The target is a Pop8-like domain-containing protein from the yeast Yarrowia, named for a subunit of ribonucleases P and MRP. The sequence may cover just one domain.

Target sequence: MHSKVVTQPEWSYFELELTTENNRSQGSLFDILTWNRTITAALSQLYGQVGEALHFDILQHFFAGKRQACIVRVPSDCRDKFQAAVAGFQGSLDSLGSGDLQCGILVVRVSNSMVGVCGPRRF

The starting binder, a 116-residue nanobody: QVQLQESGGGLVQPGGSLRLSCAASGDISNLIILGWYRQSPGKQRELVATILIADSPPHVYSVKGRFTISRENAKNAWYLQMNSLKPEDTGVYYCHALSEDERQSWGQGTQVTVSS

The site is mostly strands, where the target presents hydrophobic Y13, L59, F62 and I71 among polar Q60 and charged E15, D57, R73 and R109. Numbering runs sequentially along each chain, without an antibody scheme. Every structure and binding effect here is computed, not measured. Each trial alters the binder and is compared with the incumbent, the best design so far.

## Trial 1: Position 102

Problem: E102 in CDR3 forms a salt bridge with target R73 but lies near the like-charged target D57. Would E102->K be a stronger or weaker candidate?

Solution: Much stronger, by prediction, and it becomes the incumbent. K102 packs and pairs with target D57, while binder E100 takes over the R73 salt bridge. Relieving acid-to-acid repulsion probably helps.

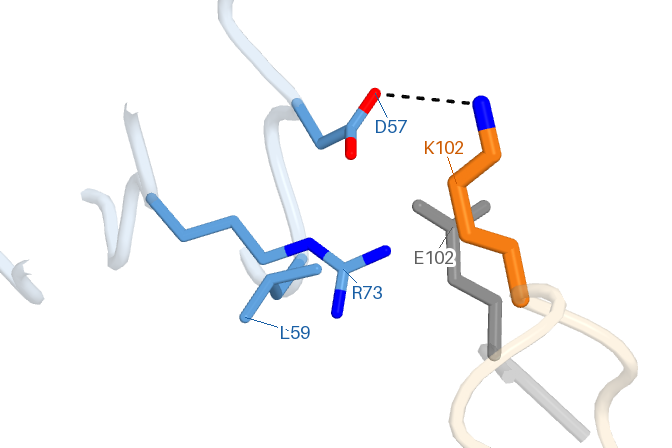
E102->K by target D57, L59 and R73, with the old side chain gray, the new one orange and target residues blue. Only one of the repeated predictions is pictured each time, with dashes for its possible hydrogen bonds; a bond that most other predictions lack is treated as absent in the text.

## Trial 2: Position 50

Problem: T50 in CDR2 rests against target Q60 and hydrogen-bonds to it. Suppose T50->L were introduced. What would happen?

Solution: Little predicted change, so the incumbent stays. L50 meets target I71 instead, perhaps offsetting the lost bond with hydrophobic contact.

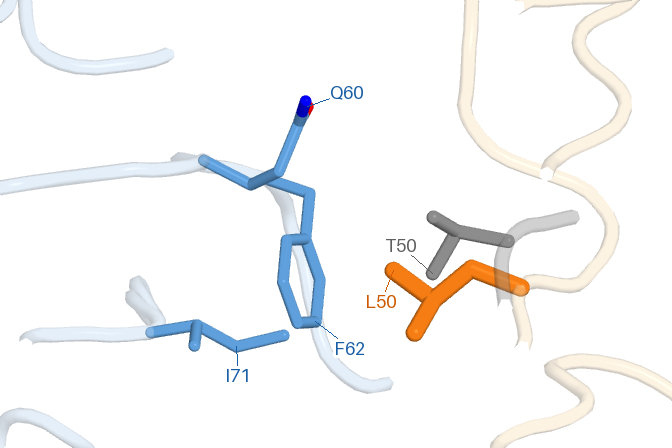
T50->L by target Q60, F62 and I71.

## Trial 3: Positions 59 and 98

Problem: H59 in CDR2 hydrogen-bonds to target R109, and L98 in CDR3 lies against target L59. What is the effect of H59->A + L98->I?

Solution: Strongly negative, the model says. A59 still touches target R109 but cannot make that bond, and I98 only grazes target L59. The binder shifts, losing its Y37 bond to target Q60. Either replacement could be responsible.

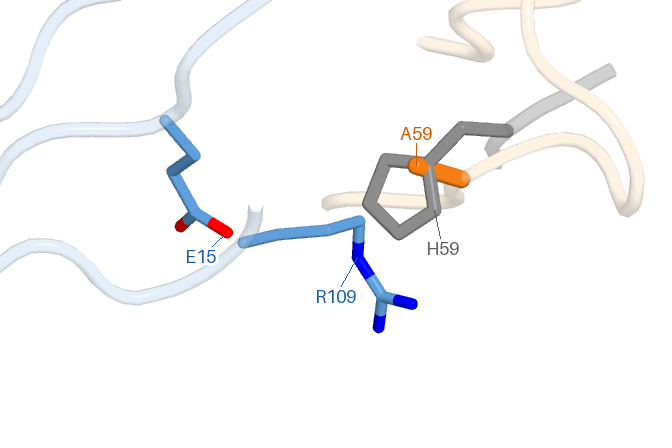
H59->A by target E15 and R109.

## Trial 4: Position 52

Problem: L52 in CDR2 sits against target Y13. Would L52->F make a stronger or weaker candidate?

Solution: Far weaker, by prediction. No reliable binding arrangement emerges, leaving no contacts to explain why. The ring may be hard to accommodate in this design.

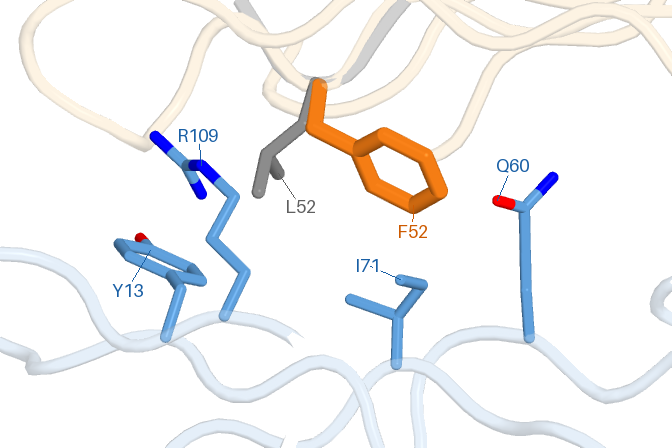
L52->F laid onto the earlier pose, by target Y13, Q60, I71 and R109.

## Trial 5: Positions 32, 55 and 57

Problem: I32 in CDR1 contacts target L59. In CDR2, D55 forms a salt bridge with target R109, which P57 brushes. What would I32->K + D55->G + P57->Y do?

Solution: Predicted binding weakens sharply, with no dependable placement. A charge beside a leucine, a missing salt bridge and a looser loop are all possible causes.

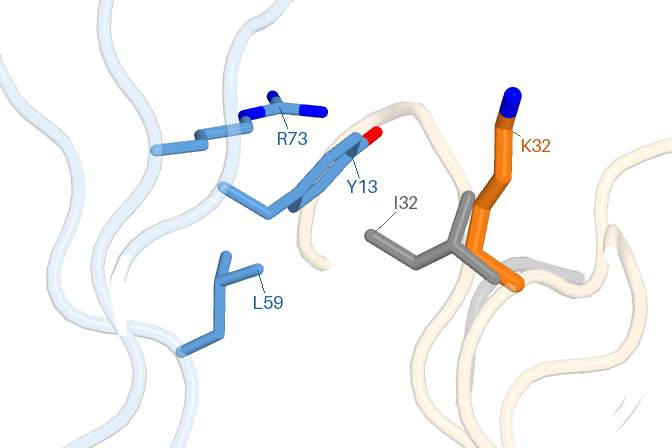
I32->K laid onto the earlier pose, by target Y13, L59 and R73.

## Trial 6: Position 98

Problem: L98 packs against target L59. What is the predicted effect of L98->M?

Solution: Neutral, and the incumbent stays. Flexible, hydrophobic M98 keeps that contact and seems an adequate stand-in, though binder Y37 loses its bond to target Q60.

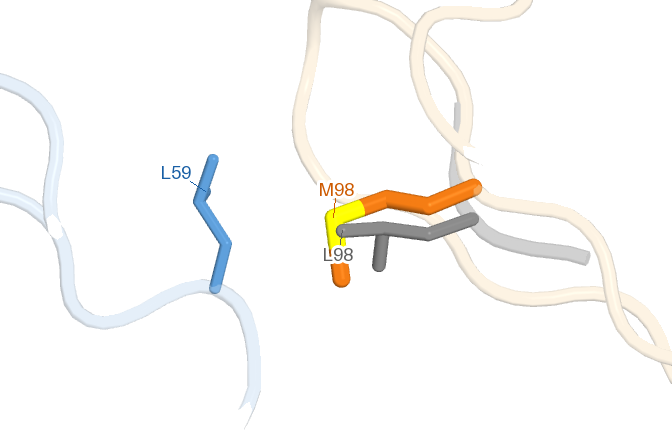
L98->M by target L59.

## Trial 7: Positions 50 and 98

Problem: T50 bonds to and rests on target Q60, while L98 meets target L59. Would T50->S + L98->F be stronger or weaker?

Solution: Weaker, as modelled. S50 keeps the hydrogen bond but loses the packing, and F98 still reaches target L59. The missing methyl or the bulkier ring could be the cost.

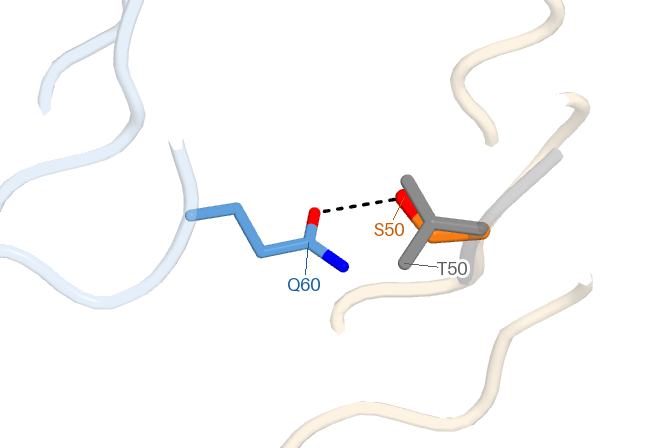
T50->S by target Q60.

## Trial 8: Positions 100 and 102

Problem: In CDR3, E100 hydrogen-bonds to target W11 and holds target R73 by a salt bridge and a backbone bond. K102 pairs with target D57. Suppose E100->Y + K102->W were introduced. What follows?

Solution: A steep predicted loss, with no credible complex. Neither aromatic can form a salt bridge and both add bulk, but their effects cannot be separated.

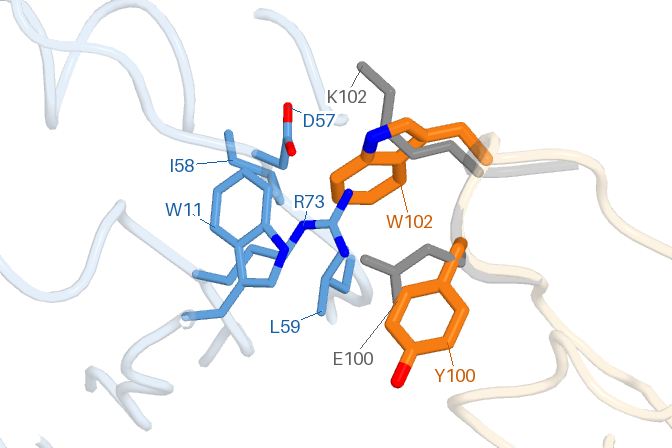
E100->Y + K102->W laid onto the earlier pose, by target W11, D57, L59 and R73.

## Trial 9: Position 102

Problem: K102 lies against target D57 in a salt bridge. What is the effect of K102->D?

Solution: Strongly negative in the prediction. D102 only skims target L59, and binder E100 loses its bond to target W11. As with the original glutamate, an acid probably suffers near target D57.

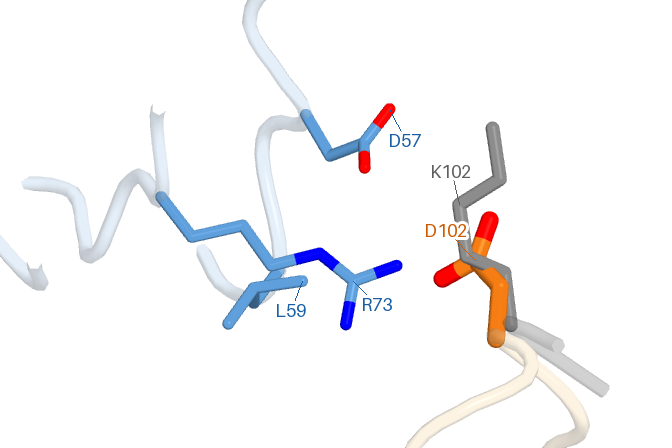
K102->D by target D57, L59 and R73.

## Trial 10: Positions 32, 33 and 50

Problem: I32 and I33 in CDR1 cover target L59, and I33 and T50 contact target Q60. Would I32->V + I33->V + T50->G be stronger or weaker?

Solution: Much weaker, by computation. The binder moves, putting V33 against target Y47 and V50. Shrinking three side chains together likely leaves too little to grip the original patch.

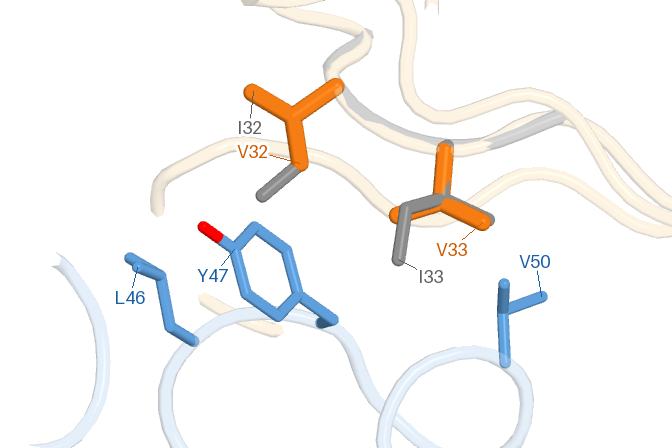
I32->V + I33->V with the old binder laid onto the new pose, by target L46, Y47 and V50.

## Trial 11: Positions 33 and 102

Problem: I33 touches target L59 and Q60, and K102 pairs with target D57. What would happen with I33->L + K102->L?

Solution: Predicted binding improves, and both replacements enter the incumbent. L33 keeps only the Q60 contact, L102 packs against target D57, and binder Y61 regains target E15 and I71. Neither replacement can be credited alone, but the lysine's salt bridge appears dispensable.

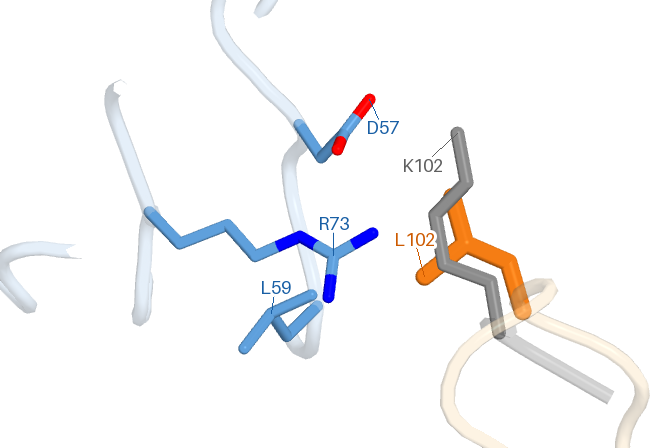
K102->L by target D57, L59 and R73.

## Trial 12: Position 56

Problem: S56 in CDR2 just grazes target N112. What is the predicted effect of S56->Y?

Solution: Neutral, so it is not kept. Y56 finds no lasting contact, which suggests the ring has nothing to grip.

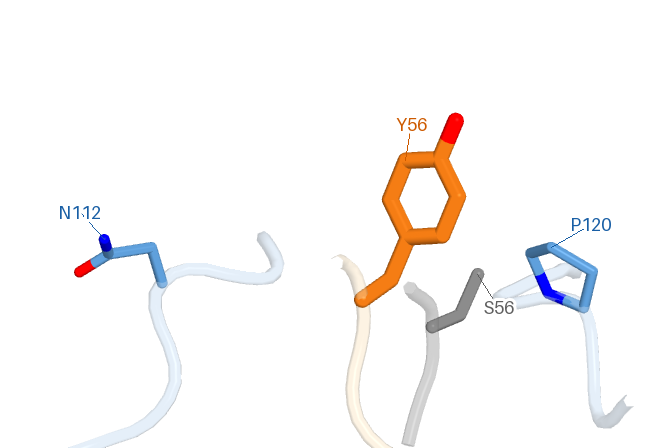
S56->Y by target N112 and P120.

## Trial 13: Position 98

Problem: L98 rests on target L59. Would L98->F by itself be stronger or weaker?

Solution: Weaker, the model suggests. F98 keeps that contact, but binder T50 loses its hold on target Q60. The ring may disturb the nearby fit, and may also have contributed in trial 7.

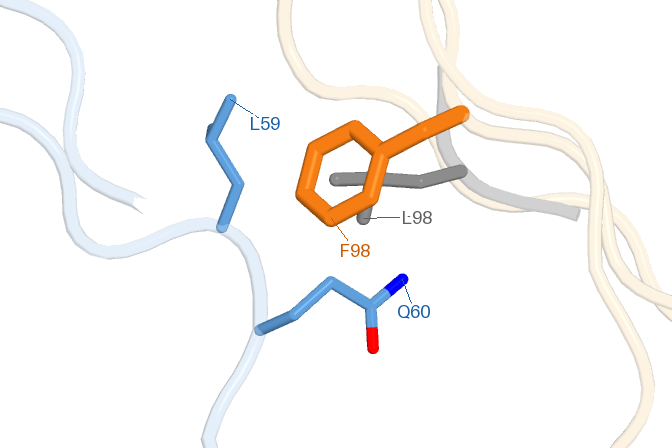
L98->F by target L59 and Q60.

## Trial 14: Positions 55 and 98

Problem: D55 touches target Y13 and pairs with target R109, while L98 meets target L59. Suppose D55->R + L98->F were introduced. What happens?

Solution: Predicted binding drops sharply. F98 stays on target L59, while R55 gives up the salt bridge and lies against target S113. The loss exceeds that of L98->F alone, so arginine probably adds harm, perhaps through repulsion from target R109.

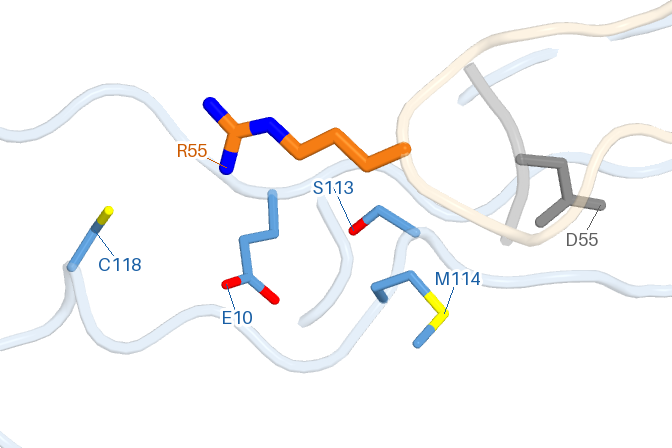
D55->R with the old binder laid onto the new pose, by target E10, S113, M114 and C118.

## Trial 15: Positions 33, 52 and 56

Problem: L33 contacts target Q60, L52 contacts target Y13, and S56 brushes target N112. What is the effect of L33->I + L52->F + S56->G?

Solution: Positive, by prediction, and all three are carried forward. The binder shifts, with I33 again touching target L59 and F52 spanning target Y13, E15 and I71. Binder D55 trades its salt bridge for bonds to the target N112 backbone.

Phenylalanine fared badly in trial 4, and this design differs from that one only by G56 and L102. Glycine may let CDR2 flex to seat the ring, though nothing isolates that effect.

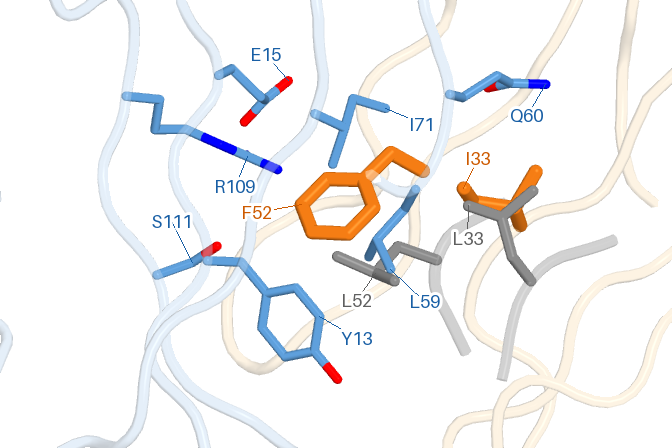
L33->I + L52->F by target Y13, E15, L59, Q60 and I71.

## Trial 16: Position 54

Problem: A54 in CDR2 lightly touches target Y13, S111, N112 and M114. Would A54->V be stronger or weaker?

Solution: Weaker, as predicted. V54 presses on target Y13, but binder D55 loses its bonds to target N112. The branched side chain probably holds the loop away.

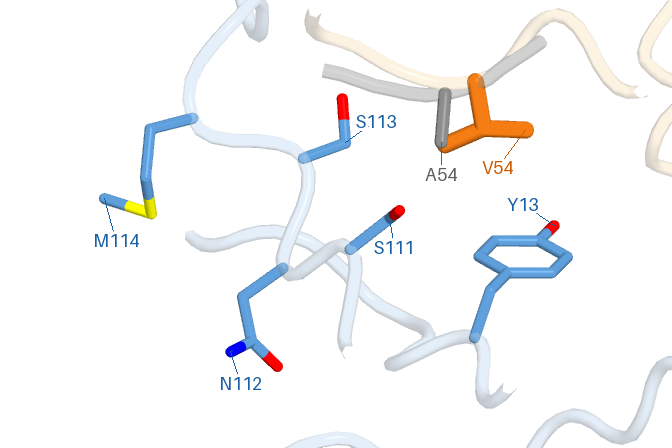
A54->V by target Y13, S111, N112 and M114.

## What the target wants

The best design comes from trial 15 and is predicted to bind far better than the start, with a confidently modelled interface. Its net replacements are L52->F + S56->G + E102->L.

Final sequence: QVQLQESGGGLVQPGGSLRLSCAASGDISNLIILGWYRQSPGKQRELVATIFIADGPPHVYSVKGRFTISRENAKNAWYLQMNSLKPEDTGVYYCHALSEDLRQSWGQGTQVTVSS

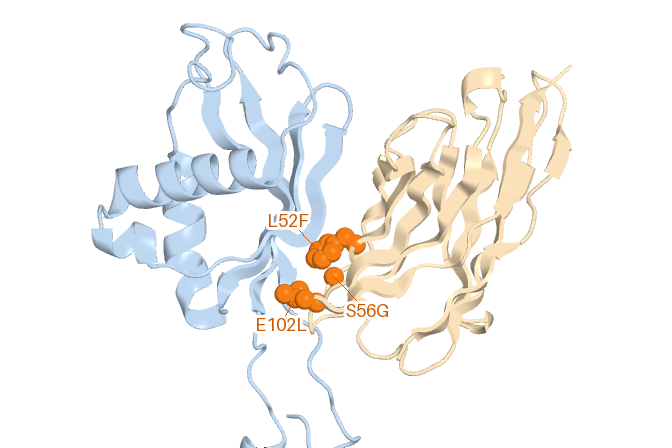
The final complex, target pale blue and binder pale orange, with side chains that differ from the start as orange spheres.

The predictions favor hydrophobic cover along the strands: binder I33 and leucine or methionine at 98 on target L59, binder I32 and F52 on target Y13, and framework L47, Y61 and V63 on target F62. F52 is favored only alongside G56 and L102.

Polar partners complete the modelled interface. Binder Y37 and T50 bond to target Q60, though leucine is tolerated at 50. Binder H59 and Y61 bond to target E15, D55 to target N112, and E100 to target Y13 and R73.

At binder position 102, the predictions favor leucine or lysine over an acid near target D57. They also favor keeping 54 small and avoiding phenylalanine at 98, arginine at 55, paired aromatics at 100 and 102, and shrinking 32, 33 and 50 together.